# Mutating a minibinder against a HicB-like antitoxin protein

The target is the HicB-like antitoxin of toxin-antitoxin system domain-containing protein from Chlamydomonadales.

Target sequence: MQTGKKVADDMSQGSSSNYSSVEELRGRSYPVCLRKHIVDGIVSAIFPQFSFGIGSGESEEEALDDAAYILAIGLEDMVKGREEIPPPLDLDAAKVLMLDLGLSDKGVEESWAQVQVKPECLAKGT

Starting minibinder sequence: SRREEHLRRTVIVLRRQGYPKELYVVFFARLYGDADSLREALRRLIERAERTDPEAAEAAREVLAELEREVERRR

Backbone model:
Amino acid sequence: MQTGKKVADDMSQGSSSNYSSVEELRGRSYPVCLRKHIVDGIVSAIFPQFSFGIGSGESEEEALDDAAYILAIGLEDMVKGREEIPPPLDLDAAKVLMLDLGLSDKGVEESWAQVQVKPECLAKGT
Amino acid sequence: SRREEHLRRTVIVLRRQGYPKELYVVFFARLYGDADSLREALRRLIERAERTDPEAAEAAREVLAELEREVERRR
């Protein structure tokens, strides 16, 4: 027989919830798929669990920097719209979602990275 | 601007890397906030790139066409 301790309170803390600002999400990292176009070396960065942008650049470093900018903007929009923010997926789950997008592998090298939520991307105005 | 350069580069990436057209608008929706803002940005890109970067202009037209289909579907 269960003791009846306050187990129910853990359920409210474990659910996705509305956040007041992107600052509350600082330090979270979301998986991103890097796709390097072999012909011109352009790299794209896609968050498979979000439908709000592609970072891009002429190197992985530039694409990841662009992805951090896009992530901050997308999360700010979700916060302002009072949308629930999902927790980061593990890599295997992220790969499944990426496959569901149905993207072609032709001429593309894929790799994976983590992108941190950086609220300062919003303050710089760049 | 960074946003304008990102748009120009990204429409080319979507086309070259074989992204399904169904995703073309999705990747810009939150960056621009609404269809009118994205439409204006795409039209400006096309106008500026038409003679100097025809690949970008053509790619932007494809995204604009997909945007107009999405707008019509919501009616």

All structures here are predictions, and every effect on binding is computed from them rather than measured.

Round 1. The starting binder takes two mutations in its first helix, T to F at position 10 and Q to S at position 17. Predicted affinity is much lower, so the start remains the working design. Binder Q17 lies against target H37 and hydrogen bonds to target S44 and the I42 backbone, while T10 just grazes target I54 and S56. The variant cannot be placed reliably on the target. Serine may be too short to keep those bonds, or phenylalanine too bulky for its site.

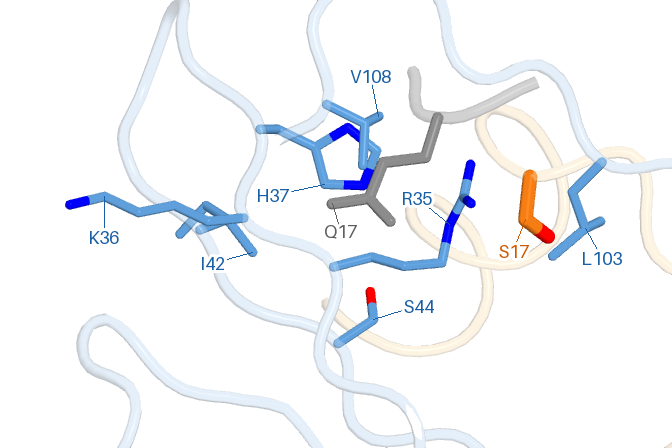
Q to S at binder position 17, with the old side chain gray, the new one orange and target residues, including H37, I42 and S44, blue. Only one of the repeated predictions is pictured each time, with dashes for its possible hydrogen bonds; the discussion ignores those that don't recur across predictions.

Round 2. The mutations are Q to H at position 17 and A to V at position 29. The pair is predicted to strengthen binding, and both enter the working design. Binder H17 still rests on target H37, but trades the glutamine's hydrogen bonds for one to D40 in a target loop, a natural partner for an imidazole NH. Nearby, binder Y19 gains packing against target R35 and H37 and a hydrogen bond to H37, although F27 loses contact with target I54 and L31 with target I70. Position 29, in the second helix, has no lasting contact before or after, so histidine is the likelier contributor, though it is not tested alone.

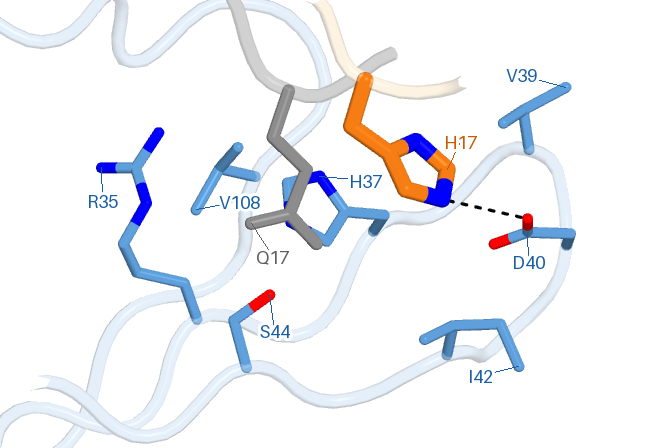
Q to H at binder position 17, with target R35, H37, D40, I42 and S44.

Round 3. V to L at position 13 is paired with L to D at position 23. By the model, this variant is far less likely to bind, and it is dropped. Binder V13, in the first helix, lightly touches I42, S44 and S56 on the target's strands, whereas L23 has no stable contact in the working design. No dependable binding mode emerges. The longer leucine could crowd the strands, or the new charge could be unwelcome.

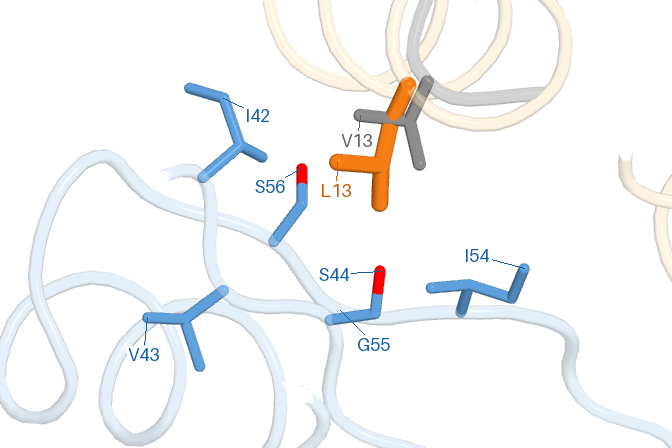
V to L at binder position 13, overlaid on the earlier pose beside target I42, S44, I54 and S56.

Round 4. L to D at position 23 now comes with R to A at position 48. Predicted affinity is higher, and both mutations are carried forward. Neither site, in the second and third helices respectively, engages the target steadily before or after. Elsewhere, binder F27 exchanges target S51 for I70, while Y19 loses its packing against target R35 and P20 leaves target L103. These shifts do not clearly explain the gain. Since aspartate is acceptable here, suspicion for round 3 falls on binder L13.

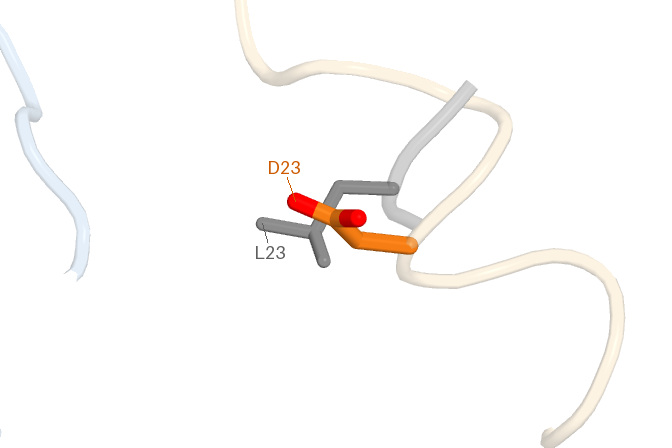
L to D at binder position 23, with no target residue near enough to show.

Round 5. The second helix takes Y to L at position 24 and R to I at position 30. This is expected to reduce affinity sharply, and the working design stands. Binder Y24 covers target G53 and I54, and R30 forms a salt bridge with target D77. Neither replacement holds a contact, and the binder shifts on the target. A flat ring can lie close over glycine in a way branched leucine may not, and isoleucine has no charge to offer aspartate, so either loss could matter.

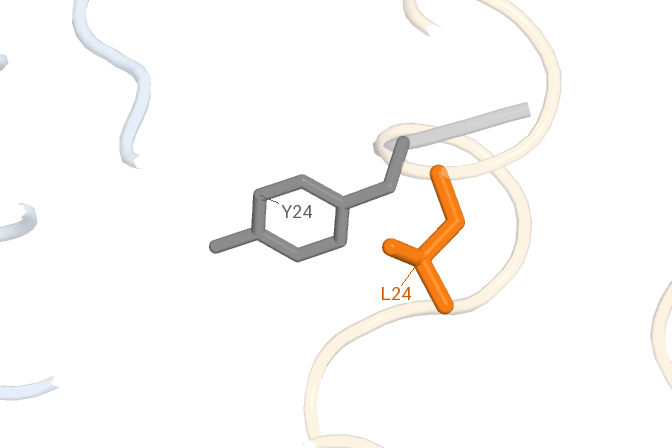
Y to L at binder position 24, with the old binder overlaid on the new pose and no target residue close enough to draw.

Round 6. The changes are R to E at position 3 and Y to V at position 24. They are predicted to weaken binding greatly and are not kept. Binder position 3 only brushes target Y69 with either side chain. Binder V24 still reaches target I54 but loses G53, which suggests that the ring's coverage matters. The charge reversal may also cost something, since the target helix bearing Y69 carries the acidic E62, D65 and D66.

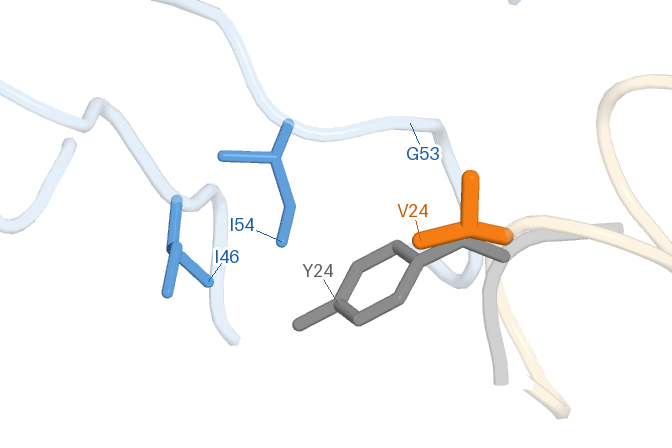
Y to V at binder position 24, with target I46, G53 and I54.

Round 7. H to I at position 17 is combined with Y to T at position 24. Predicted affinity is far lower, leaving the working design unchanged. Binder H17 sits against target H37 and I42 and hydrogen bonds to D40, a bond the isoleucine side chain cannot make. Threonine is probably too small to replace the tyrosine over target G53 and I54. The variant has no trustworthy pose, so both explanations rest on the old contacts.

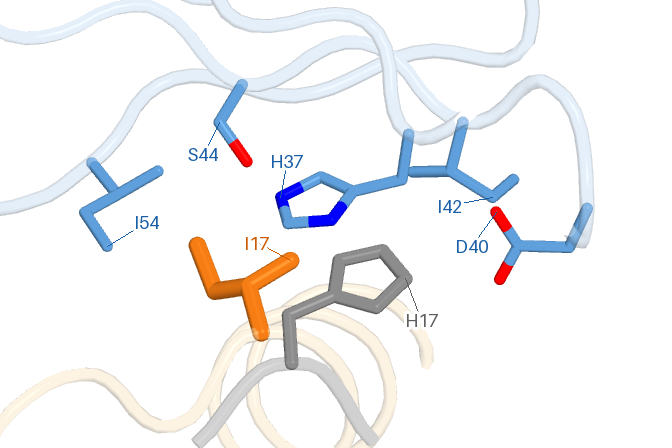
H to I at binder position 17, overlaid on the earlier pose near target H37, D40 and I42.

Round 8. Here the binder takes Y to W at position 24 and R to Y at position 30. It is much less likely to bind, by the model, and is set aside. Binder W24 has no persistent contact, and the pose shifts so that Y30 lies against target H37, D40 and I42, hydrogen bonding to D40, with the D77 salt bridge gone. Binder R9 also loses its bond to the target S56 backbone, Y19 its packing against target S44, and F27 its contact with target F52. Aromatic side chains at these two sites are apparently not enough to hold the original arrangement.

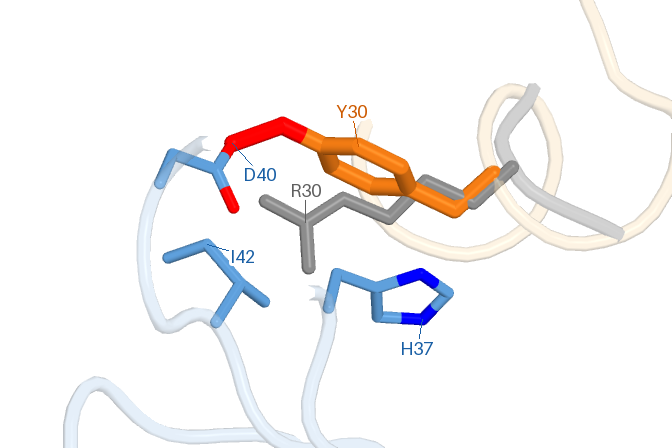
R to Y at binder position 30, with the old binder overlaid on the new pose beside target H37, D40 and I42.

Round 9. The mutations are R to S at position 2 and Y to R at position 19. They are expected to reduce affinity greatly, and neither is retained. Binder R2 pairs with target D65, bonds to its backbone and leans on Y69; serine keeps none of this. Y19, in the loop after the binder's first helix, hydrogen bonds to target R35, H37 and S44 and packs against S44, I46, I54 and L103. Binder R19 instead meets target G57 and forms a salt bridge with E62 in a different pose. Tyrosine's ring and hydroxyl seem to suit the original, partly hydrophobic site better than a positive charge beside target R35 would.

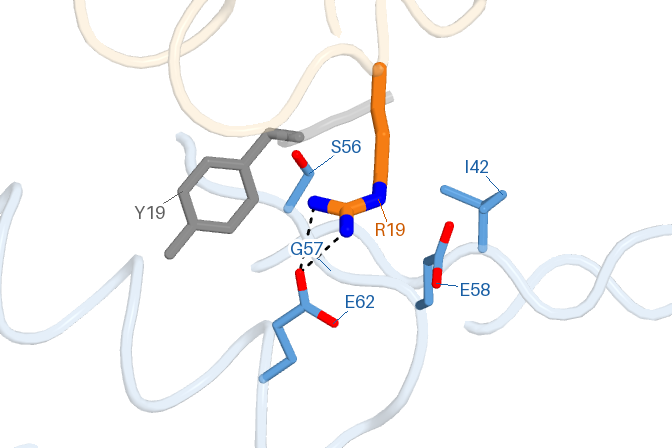
Y to R at binder position 19, with the old binder overlaid on the new pose near target S56, G57 and E62.

Round 10. H to S at position 17 accompanies R to Y at position 30. Predicted affinity is much lower, so the working design stays. The complex is too uncertain to read new contacts from. Serine probably cannot span target H37, D40 and I42 as histidine does, and tyrosine cannot form the salt bridge to target D77. Each has appeared in an earlier unfavorable pair, but neither alone, so their shares are unknown.

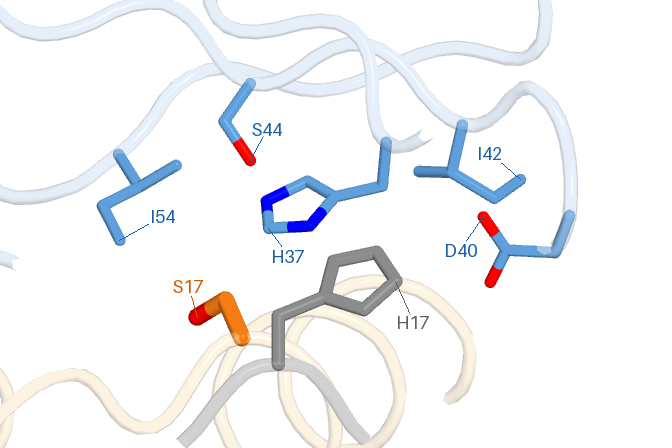
H to S at binder position 17, overlaid on the earlier pose with target H37, D40, I42 and S44.

Round 11. The binder takes T to S at position 10 and L to A at position 38. The pair is expected to enhance affinity, and this becomes the working design. Binder T10 skims target I54 and S56, while S10 skims only I54. Position 38, in the third helix, has no steady contact either way, and binder R9 stops packing against target S56. A small residue seems to fit position 10, consistent with round 1, but the contacts do not account for the improvement.

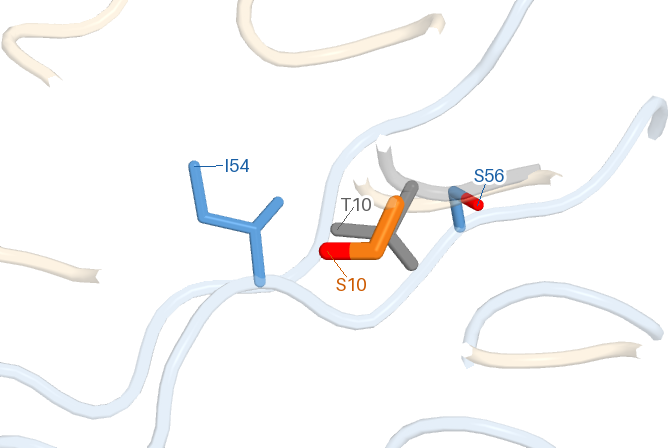
T to S at binder position 10, with target I54 and S56.

Round 12. Two neighbors change, I to P at position 12 and V to L at position 13. The model makes this variant far less likely to bind, and it is discarded. Binder I12 has no regular target partner, while V13 sits lightly against target I42, S44, I54 and S56. No convincing pose is found. Proline lacks the backbone NH needed within a helix and may distort this one, adding to any crowding from leucine.

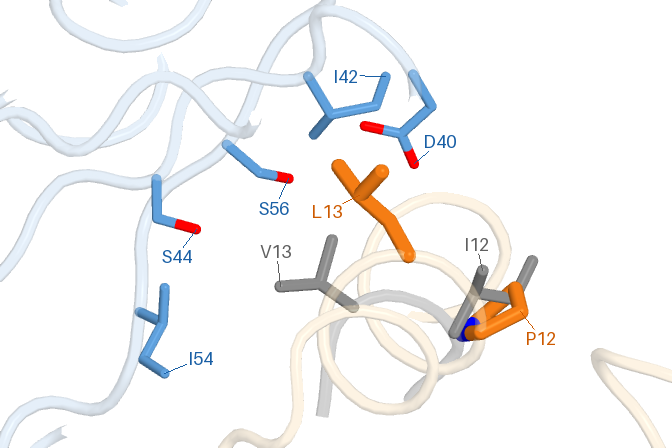
I to P at binder position 12 and V to L at position 13, overlaid on the earlier pose near target I42, S44, I54 and S56.

Round 13. F to L at position 28 is tried with D to S at position 34. Together they are predicted to weaken binding severely, and both are left behind. Neither position holds a target contact before or after. Binder R9 gains a hydrogen bond to target S56, but H6 loses target Y69, and Y19 loses both its bond and its packing with target H37. The effect may be indirect: binder F28 could brace the second helix, and D34 could stabilize the loop that follows it.

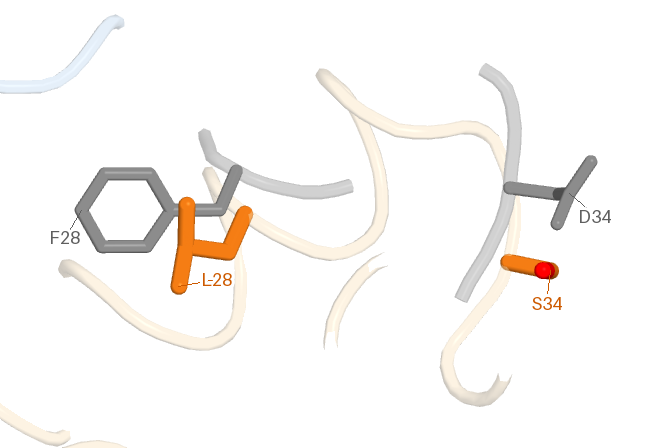
F to L at binder position 28 and D to S at position 34, with no target residue within drawing range.

Round 14. V to L at position 13 is paired with R to E at position 43. Predicted affinity is far lower, and the working design is unchanged. Binder R43, in the third helix, makes no sustained contact, whereas V13 grazes target I42, S44, I54 and S56. The variant has no reliable placement, as in the earlier rounds with L13. That points toward leucine, although the charge reversal could affect the binder's own fold.

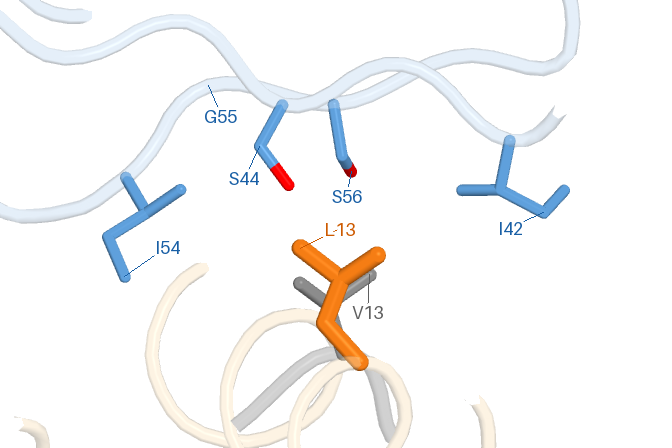
V to L at binder position 13, with target I42, S44, I54, G55 and S56.

Round 15. V to L at position 13 comes with K to L at position 21. The combination is expected to reduce affinity steeply and is not adopted. Binder K21, at the start of the second helix, has no stable target contact to lose, and again the binding mode is unresolved. The light touch of binder V13 on target I42, S44, I54 and S56 may mark a tight space with no room for another carbon.

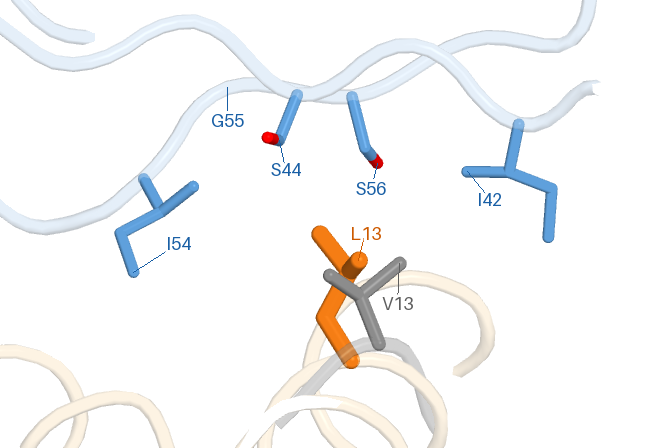
V to L at binder position 13, beside target I42, S44, I54 and S56.

Round 16. The mutations are V to L at position 13 and L to A at position 14. This binder is much less likely to bind, by the model, and the working design stays. Binder V13 and L14 both lightly touch target I54, and the variant cannot be positioned with confidence. If L13 crowds the interface, trimming its neighbor does not appear to relieve it, and losing L14 may carry its own cost.

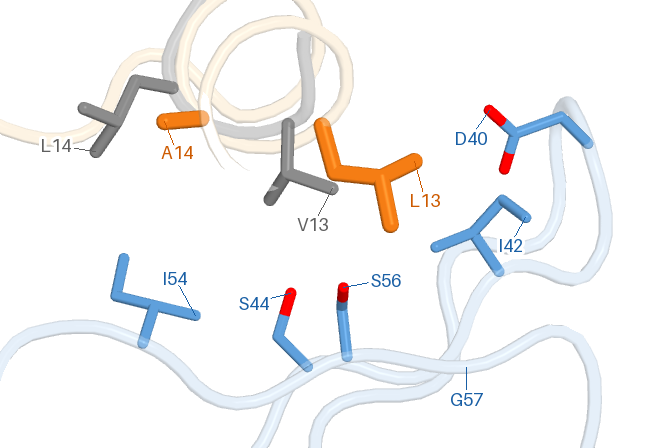
V to L at binder position 13 and L to A at position 14, overlaid on the earlier pose with target I42, S44, I54 and S56.

The best design overall is the one from round 11, carrying S10, H17, D23, V29, A38 and A48. Its predicted affinity is far higher than the starting binder's, and its interface is modelled with confidence.

Final sequence: SRREEHLRRSVIVLRRHGYPKEDYVVFFVRLYGDADSAREALRRLIEAAERTDPEAAEAAREVLAELEREVERRR

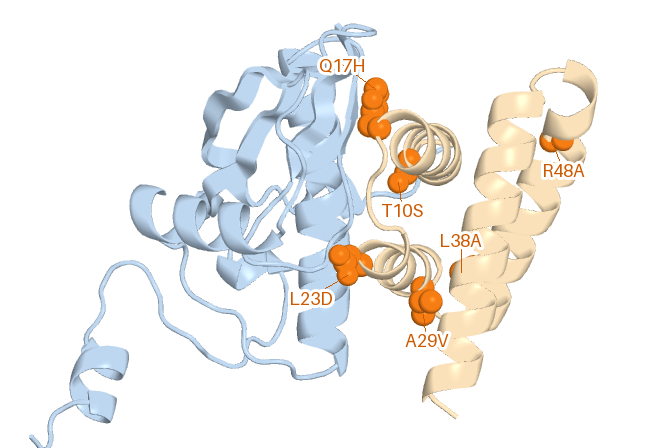
The whole final complex, with the target pale blue, the binder pale orange and side chains that differ from the start as orange spheres.

The predictions favor a binder that meets this target's acidic residues with arginines: R2 to target D65, R9 to E62 and D66, R16 to D40, and R30 to D77 and E83. Binder H6 adds a hydrogen bond to target D66 and packs against Y69 and I70. Position 17 appears to need a polar side chain with some reach, and histidine there bonds to target H37 and D40.

The hydrophobic surface is covered mainly by rings. Binder Y19 combines packing against target I46, I54 and L103 with hydrogen bonds to R35, H37 and S44. Binder Y24 lies over target G53 and I54, F27 against target F52, G53, I70 and I73, and L31 against target Y69 and I73.

The predictions also favor compact residues where the first helix approaches the target's strands, with serine at position 10 and valine at 13. The most consistent warning is against leucine at 13. Since all mutations come in pairs, the other warnings are more tentative: avoid bulk at binder position 10, serine or isoleucine at 17, proline within the first helix, and replacement of R2, Y19, Y24 or R30. Binder F28 and D34 are also worth keeping, even though neither steadily contacts the target.